Mutating a nanobody against a NIPSNAP domain-containing protein

The target is a NIPSNAP domain-containing protein from Sphingomonadales.

Target sequence: MIRKISTTIAAAAFMLTAVPAYSQDAEQARTTYRIEFLKLKAGQQERWIELGEKYFGPATDAAGQKQPDVHYLMSGPWDIMMVMEMPRGMAMLDSHNPPERAAFRAAFEKVAGGKEAAEKLFAEDDAIVTESMVLYSHTHP

Starting nanobody, numbered sequentially rather than by an antibody scheme: QVQLQESGGGLVQAGGSLRLSCAASGSTISTYVAGWYRQAPGKQREFVAISVFGFTYYAGSVKGRFTISRDNAKNTVYLQMNSLEPEDTAVYYCNVENAISEYWGQGTQVTVSA

Modelled complex:
């Protein structure tokens, strides 16, 4: 999940949509993903999960966006891998301030209980994540 | 913290070429998504290209003419612009980002005369 105000392009950009169940379009269309790897500060994984469950997940749902698939990595140098669907594909990069980011921010402020509370939660999330990396992928139907 | 400085802009005639450089300091950027964006007068900033771990992606309007590349030893990102057209006239910005950080350069002017 993209949880940072300034870098929330992909997570804030995901719209909740019904995935076509192997329709002709789904079989021919590629699905684009942003993949984020995170390293968490020692001892902070439970708090990171709690922030997701109490705030970031509900805000994503309230914005009408799809939550990322979260993987807790059992090996390698990273702690978390998040796979976020990009419903408009790489075209979401056409603007540095996409409308999906504004929608997520508005929902997050409501879930957090105000702008100041939201800013504190974003700052806490930033402090928990000590390192990160981003990849882009797509599938072949 | 990462600081980005673009260079290599200037005036060039249509059909010509320029190579932009984006030198990063403060931290290595080899694991960041690196990109180029541009802003023409009176227009919004628009995507040009990105590169990360060998993956590259281009805006349709520049595909085949522009090439993004990196030199990790120099902590530098490049944009090779060939077959320039007057419509490519803009301020070009370098950007690097990961899941929690995003940095921008101050921009370099590219002007393509007819």
């Amino acid at each position: 999940m993209i949880r940072k105000i300034s870098t929330t392009i992909a997570a804030a950009a995901f719209m909740l949509t019904a995935v076509p169940a192997y329709s002709q379009d789904a079989e021919q269309a590629r699905t684009t993903y942003r993949i984020e790897f995170l390293k968490l500060k020692a001892g902070q994984q439970e708090r990171w999960i709690e922030l997701g469950e109490k705030y970031f997940g509900p805000a994503t749902d309230a914005a009408g966006q799809k939550q990322p698939d979260v993987h807790y990595l059992m090996s390698g140098p990273w702690d978390i891998m998040m796979v976020m669907e990009m419903p408009r594909g790489m075209a979401m990069l056409d603007s540095h301030n996409p409308p999906e980011r504004a929608a997520f921010r508005a929902a997050f402020e409501k879930v957090a209980g105000g702008k100041e509370a939201a800013e504190k939660l974003f700052a806490e999330d930033d402090a928990i994540v000590t390192e990160s990396m981003v990849l882009y992928s797509h599938t072949h139907p | 913290q990462v600081q980005l400085q673009e260079s290599g802009g200037g005036l060039v005639q249509a059909g010509g070429s320029l190579r932009l450089s984006c030198a990063a300091s403060g931290s290595t950027i080899s694991t960041y998504v690196a990109g180029w964006y541009r802003q023409a007068p009176g227009k919004q900033r628009e995507f040009v290209a990105i590169s990360v771990f060998g993956f590259t992606y281009y805006a349709g309007s520049v595909k085949g003419r522009f090439t993004i590349s990196r030199d990790n030893a120099k902590n530098t990102v490049y944009l090779q612009m060939n077959s320039l057209e007057p419509e490519d006239t803009a301020v070009y910005y370098c950007n690097v980002e990961n899941a929690i950080s995003e940095y921008w350069g101050q921009g370099t002017q590219v002007t393509v005369s007819a």

All structures and binding outcomes here are computed predictions, and none has been measured.

Problem, round 1. Is the S101R variant predicted to strengthen or weaken binding to the target?

Solution. It is predicted to strengthen it. In the binder's CDR3 loop, Ser101 has no lasting contact with the target, whereas Arg101 forms a salt bridge with target Asp126. The long, positive side chain seems to reach a negative charge that serine leaves unused. This variant becomes the current lead.

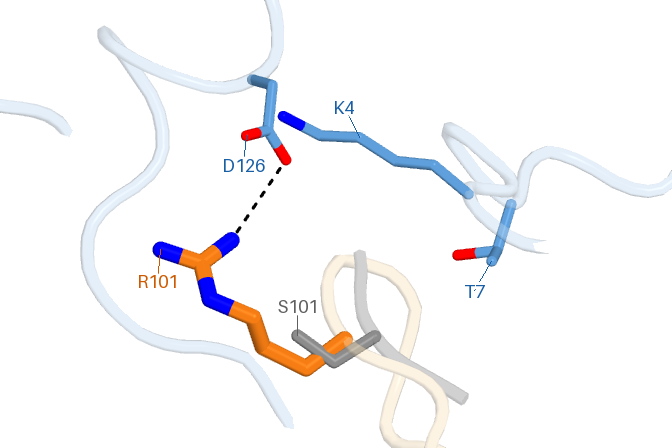
S101R near target Lys4, Thr7 and Asp126, with the old side chain in gray, the new one in orange and target residues in blue. Throughout, dashed lines are the polar contacts of just the one model drawn; a bond that most other predictions lack is treated as absent in the text.

Problem, round 2. Is the I50A variant a weaker or stronger partner for the target than the current lead?

Solution. Much weaker, the prediction suggests. Ile50 in CDR2 rests against target Leu93 and Tyr136, and with alanine there the binder has no reliable modelled placement. Trimming the side chain to a methyl group probably leaves a gap in a hydrophobic patch. Ile50 stays.

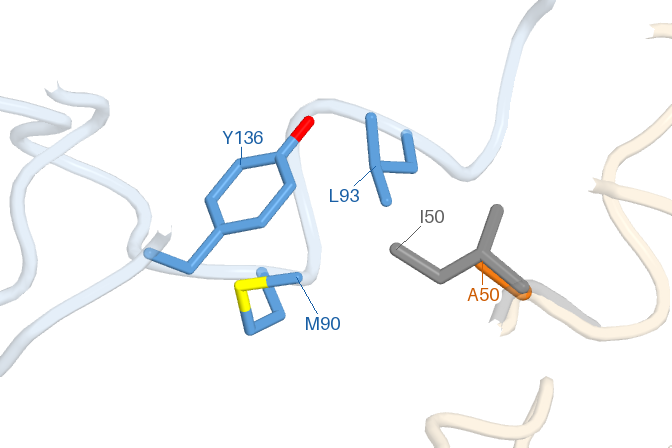
I50A overlaid on the earlier pose, with target Met90, Leu93 and Tyr136.

Problem, round 3. Classify the predicted effect of A99P on affinity: enhancing, neutral or detrimental?

Solution. Detrimental. Ala99 in CDR3 touches target Glu36 and makes a backbone hydrogen bond to target Thr7. Proline touches target Glu36, Leu38, Ser132 and Val134, but the hydrogen bond disappears, and binder Val33 loses contact with target Tyr136. Proline's rigid ring and lack of a backbone NH may cost more than the added packing repays. Ala99 is kept.

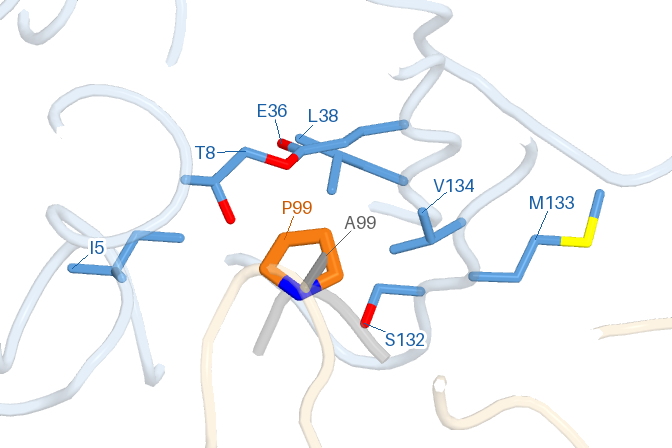
A99P among target residues including Glu36, Leu38, Ser132 and Val134.

Problem, round 4. Could you check whether R101G gives the target a stronger partner than the current lead?

Solution. No, it is predicted to give a far weaker one. Glycine cannot make the salt bridge from binder Arg101 to target Asp126, and no convincing complex emerges. Since serine also lacks that bridge yet supports an interface, glycine may do further harm by loosening CDR3. Arg101 remains.

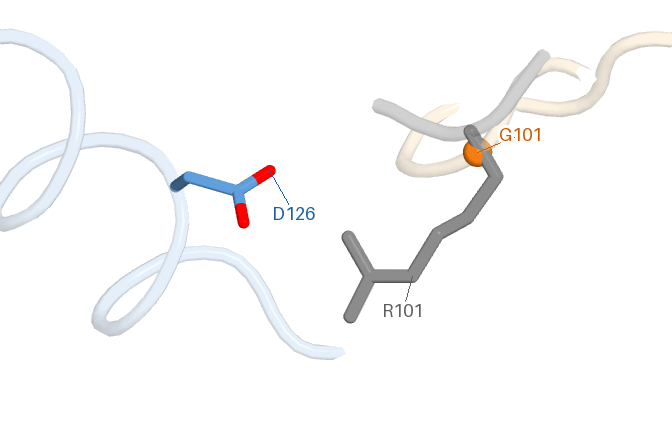
R101G overlaid on the earlier pose, with target Asp126.

Problem, round 5. How would V52N change the binder's engagement with the target?

Solution. It strengthens the modelled engagement. Val52 in CDR2 leans on target Tyr136, while Asn52 instead hydrogen-bonds to the backbone of target Val134. That residue lies in a strand, whose backbone apparently offers a small amide a better interaction than the one valine gives up. V52N joins S101R in the current lead.

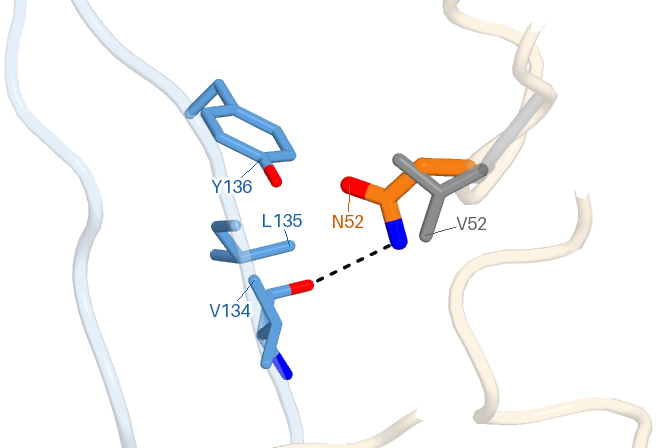
V52N beside target Val134, Leu135 and Tyr136.

Problem, round 6. Is the I100F variant predicted to strengthen or weaken binding?

Solution. It is predicted to weaken it. Ile100 in CDR3 contacts target Val129, and phenylalanine contacts both Val129 and Asp126. Binder Ala99 also gains a backbone hydrogen bond to target Thr7, and binder Tyr103 meets target Met1. These gains do not explain the decline, though a nonpolar ring may be a poor neighbour for the aspartate. Ile100 is retained.

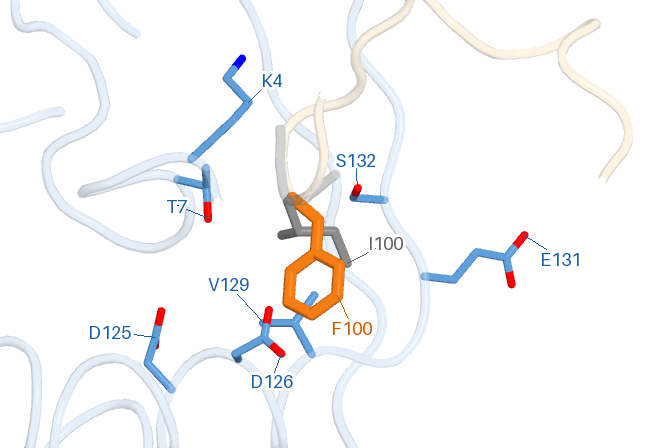
I100F with nearby target residues, including Asp126 and Val129.

Problem, round 7. Is the N98R variant a weaker or stronger partner for the target?

Solution. Far weaker, as modelled. Asn98 in CDR3 hydrogen-bonds to target Ser132, and the arginine variant cannot be placed with confidence. A short polar side chain seems to fit against this strand, where a long, charged one may lack room. The mutation is dropped.

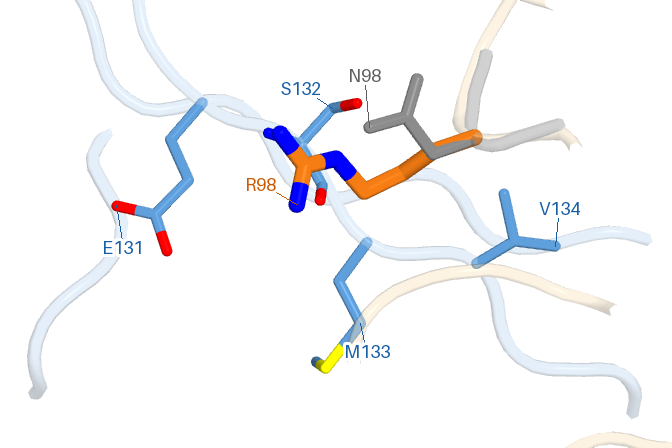
N98R overlaid on the earlier pose, with target Glu131, Ser132, Met133 and Val134.

Problem, round 8. Classify the predicted effect of F55E/I100R on affinity: enhancing, neutral or detrimental?

Solution. Strongly detrimental. Phe55 in CDR2 lies against target Met90 and Tyr136, and Ile100 in CDR3 against target Val129. The double mutant has no dependable bound arrangement. Both mutations put charge at largely nonpolar contacts, a plausible penalty, but their effects cannot be separated. Neither is kept.

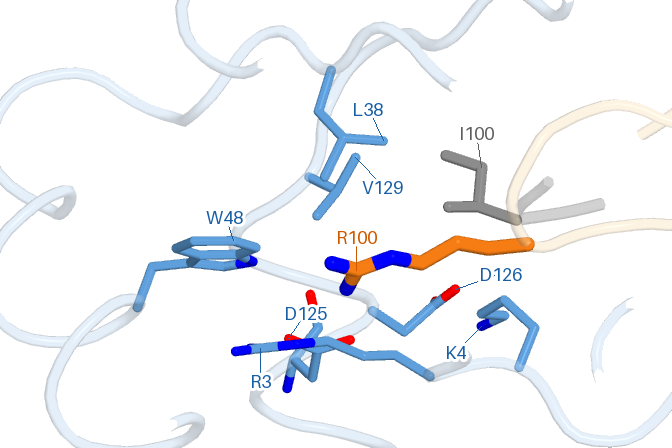
I100R overlaid on the earlier pose, with target residues including Asp125, Asp126 and Val129.

Problem, round 9. Does Y57W/I100H give the target a stronger partner than the current lead?

Solution. Yes, a stronger partner is predicted. In CDR2, Tyr57 touches target Met90, and the larger Trp57 reaches target Phe14 as well. In CDR3, His100 keeps isoleucine's contact with target Val129, adds contacts with target Glu131 and Ser132, and hydrogen-bonds to that serine through both backbone and side chain. The binder shifts, and its Asn98 now also packs against target Ser132.

Broader hydrophobic cover and new hydrogen bonds could each help, so neither mutation can take the credit alone. Both enter the current lead, alongside S101R and V52N.

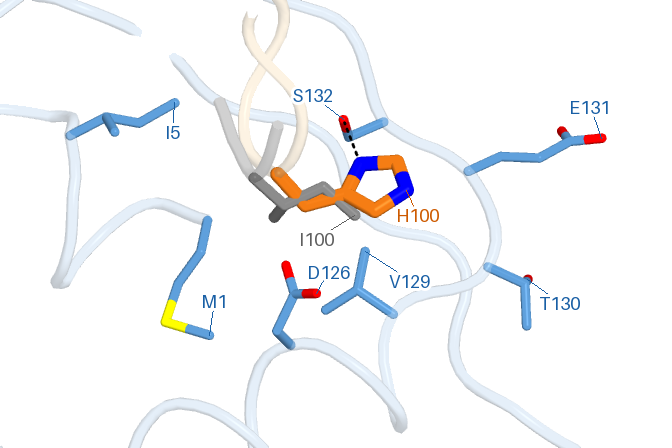
I100H with target residues including Val129, Glu131 and Ser132.

Problem, round 10. How would T56N/W57L change the binder's engagement with the target?

Solution. It greatly weakens predicted engagement. In CDR2, Thr56 has no persistent target contact, while Trp57 covers target Phe14 and Met90. With both replaced, the binder's position becomes uncertain. Losing the broad indole ring is the likelier cause, although this pair does not isolate it. Both mutations are discarded.

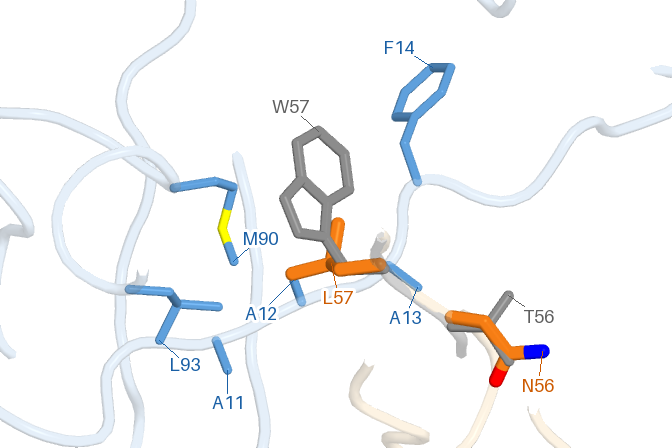
T56N/W57L overlaid on the earlier pose, with target residues including Phe14, Met90 and Leu93.

Problem, round 11. Made in the current lead, is I50A predicted to strengthen or weaken binding?

Solution. It is predicted to weaken it. Binder Ile50 touches target Leu93, whereas Ala50 holds no stable contact. This time a bound arrangement survives, shifted, with binder Trp57 picking up target Tyr136. That contact may cushion the loss, which is smaller than in round 2, but both rounds suggest that position 50 needs hydrophobic bulk. Ile50 stays.

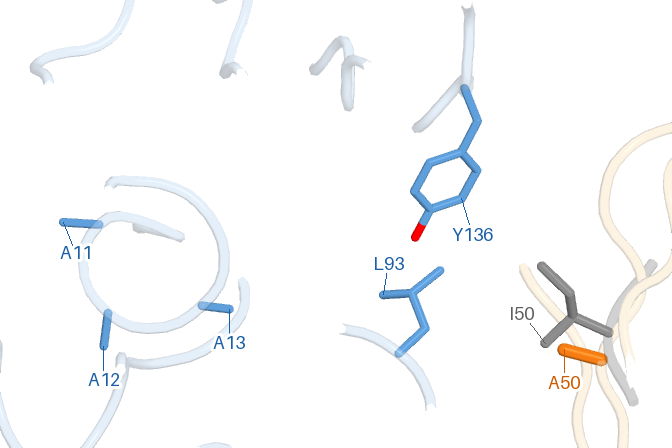
I50A with target residues including Leu93 and Tyr136.

Problem, round 12. Is the F55S/Y58F variant a weaker or stronger partner for the target?

Solution. Much weaker, by prediction. In CDR2, Phe55 sits against target Tyr136, and Tyr58 makes no regular target contact. The variant yields no trustworthy complex. Small, polar serine probably cannot replace the aromatic packing, though removing the hydroxyl at position 58 may also matter. The current lead is unchanged.

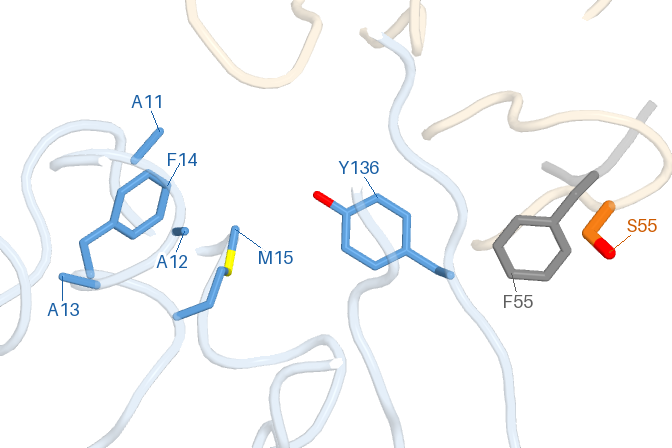
F55S with target residues including Phe14, Met15 and Tyr136.

Problem, round 13. Classify the predicted effect of W57I on affinity: enhancing, neutral or detrimental?

Solution. Severely detrimental. Binder Trp57 spans target Phe14 and Met90, but Ile57 finds no lasting partner, and the binder adopts a different pose. This single mutation suggests that being hydrophobic is not enough here: a compact, branched side chain lacks the reach and flat face of an aromatic ring. Trp57 is kept.

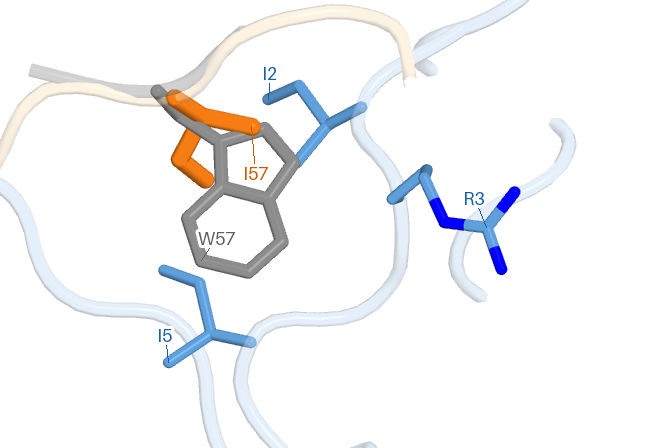
W57I with the earlier binder overlaid on the new pose, near target Ile2, Arg3 and Ile5.

Problem, round 14. Could you check whether T56F gives the target a stronger partner than the current lead?

Solution. No, it is predicted to be about equivalent. Neither threonine nor phenylalanine at this CDR2 position makes sustained contact with the target. Although both neighbouring binder residues are at the interface, a ring here apparently has nothing to settle against. The current lead keeps Thr56.

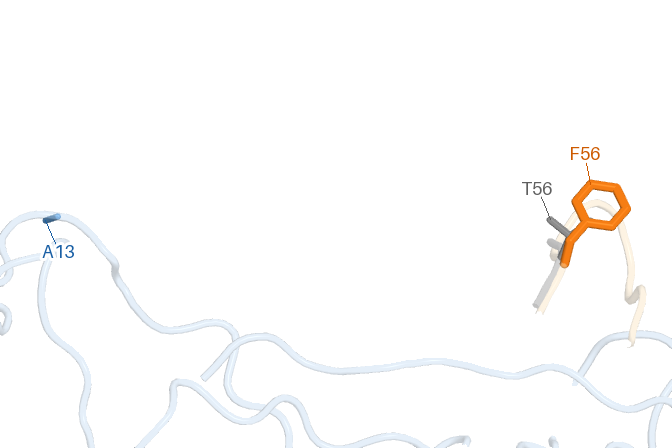
T56F near target Ala13.

Problem, round 15. How would F55A/E97M change the binder's engagement with the target?

Solution. It sharply weakens computed engagement. Alanine removes the CDR2 ring that meets target Tyr136, and neutral methionine cannot make the salt bridge from Glu97 in CDR3 to target Arg34. No well-defined binding mode remains. Either loss, or both, could be responsible, and neither mutation is carried forward.

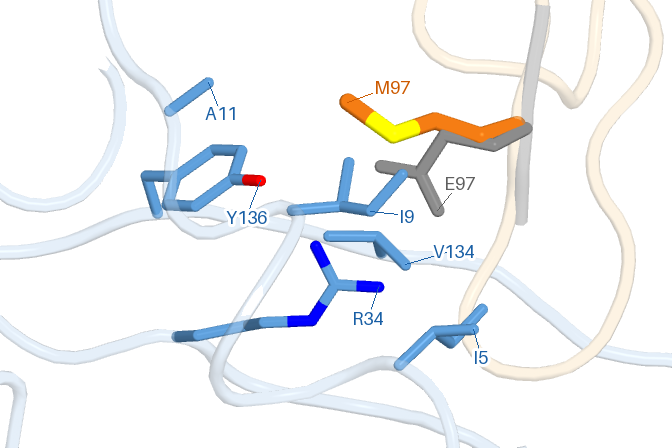
E97M overlaid on the earlier pose, with target residues including Arg34, Val134 and Tyr136.

The best design overall is the lead from round 9, V52N/Y57W/I100H/S101R. It has a confidently modelled interface and is predicted to be a far better binder than the starting nanobody.

Its sequence: QVQLQESGGGLVQAGGSLRLSCAASGSTISTYVAGWYRQAPGKQREFVAISNFGFTWYAGSVKGRFTISRDNAKNTVYLQMNSLEPEDTAVYYCNVENAHREYWGQGTQVTVSA

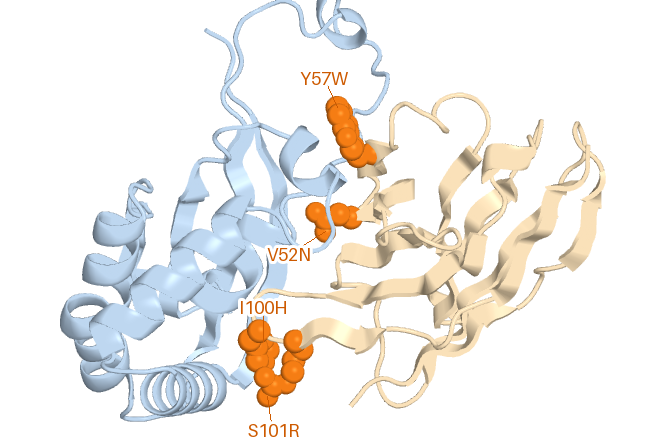
The whole final complex, with the target in pale blue, the binder in pale orange and side chains that differ from the start as orange spheres.

For this target, the predictions favor a binder with substantial hydrophobic side chains in CDR2: Ile50 against target Leu93, Phe55 against target Tyr136, and a broad aromatic such as Trp57 over target Phe14 and Met90. Binder Val33, Phe47, Phe53 and Trp104 add further packing, although no round tests them.

Along the target strand that includes Ser132 and Val134, the predictions favor modestly sized hydrogen-bonding side chains: binder Asn52, Asn98 and possibly His100, whose benefit is seen only together with Trp57. Complementary charges complete the interface, with binder Arg101 facing target Asp126 and binder Glu97 facing target Arg34. The case for keeping Phe55 and Glu97 in the binder rests on their contacts and on double mutants alone.

The predictions argue against alanine at binder position 50, aliphatic replacements at 57, arginine at 98, proline at 99, phenylalanine at 100 and glycine at 101. Extra contact alone does not ensure a gain, and the favored side chains are those whose size and chemistry match the surface opposite them.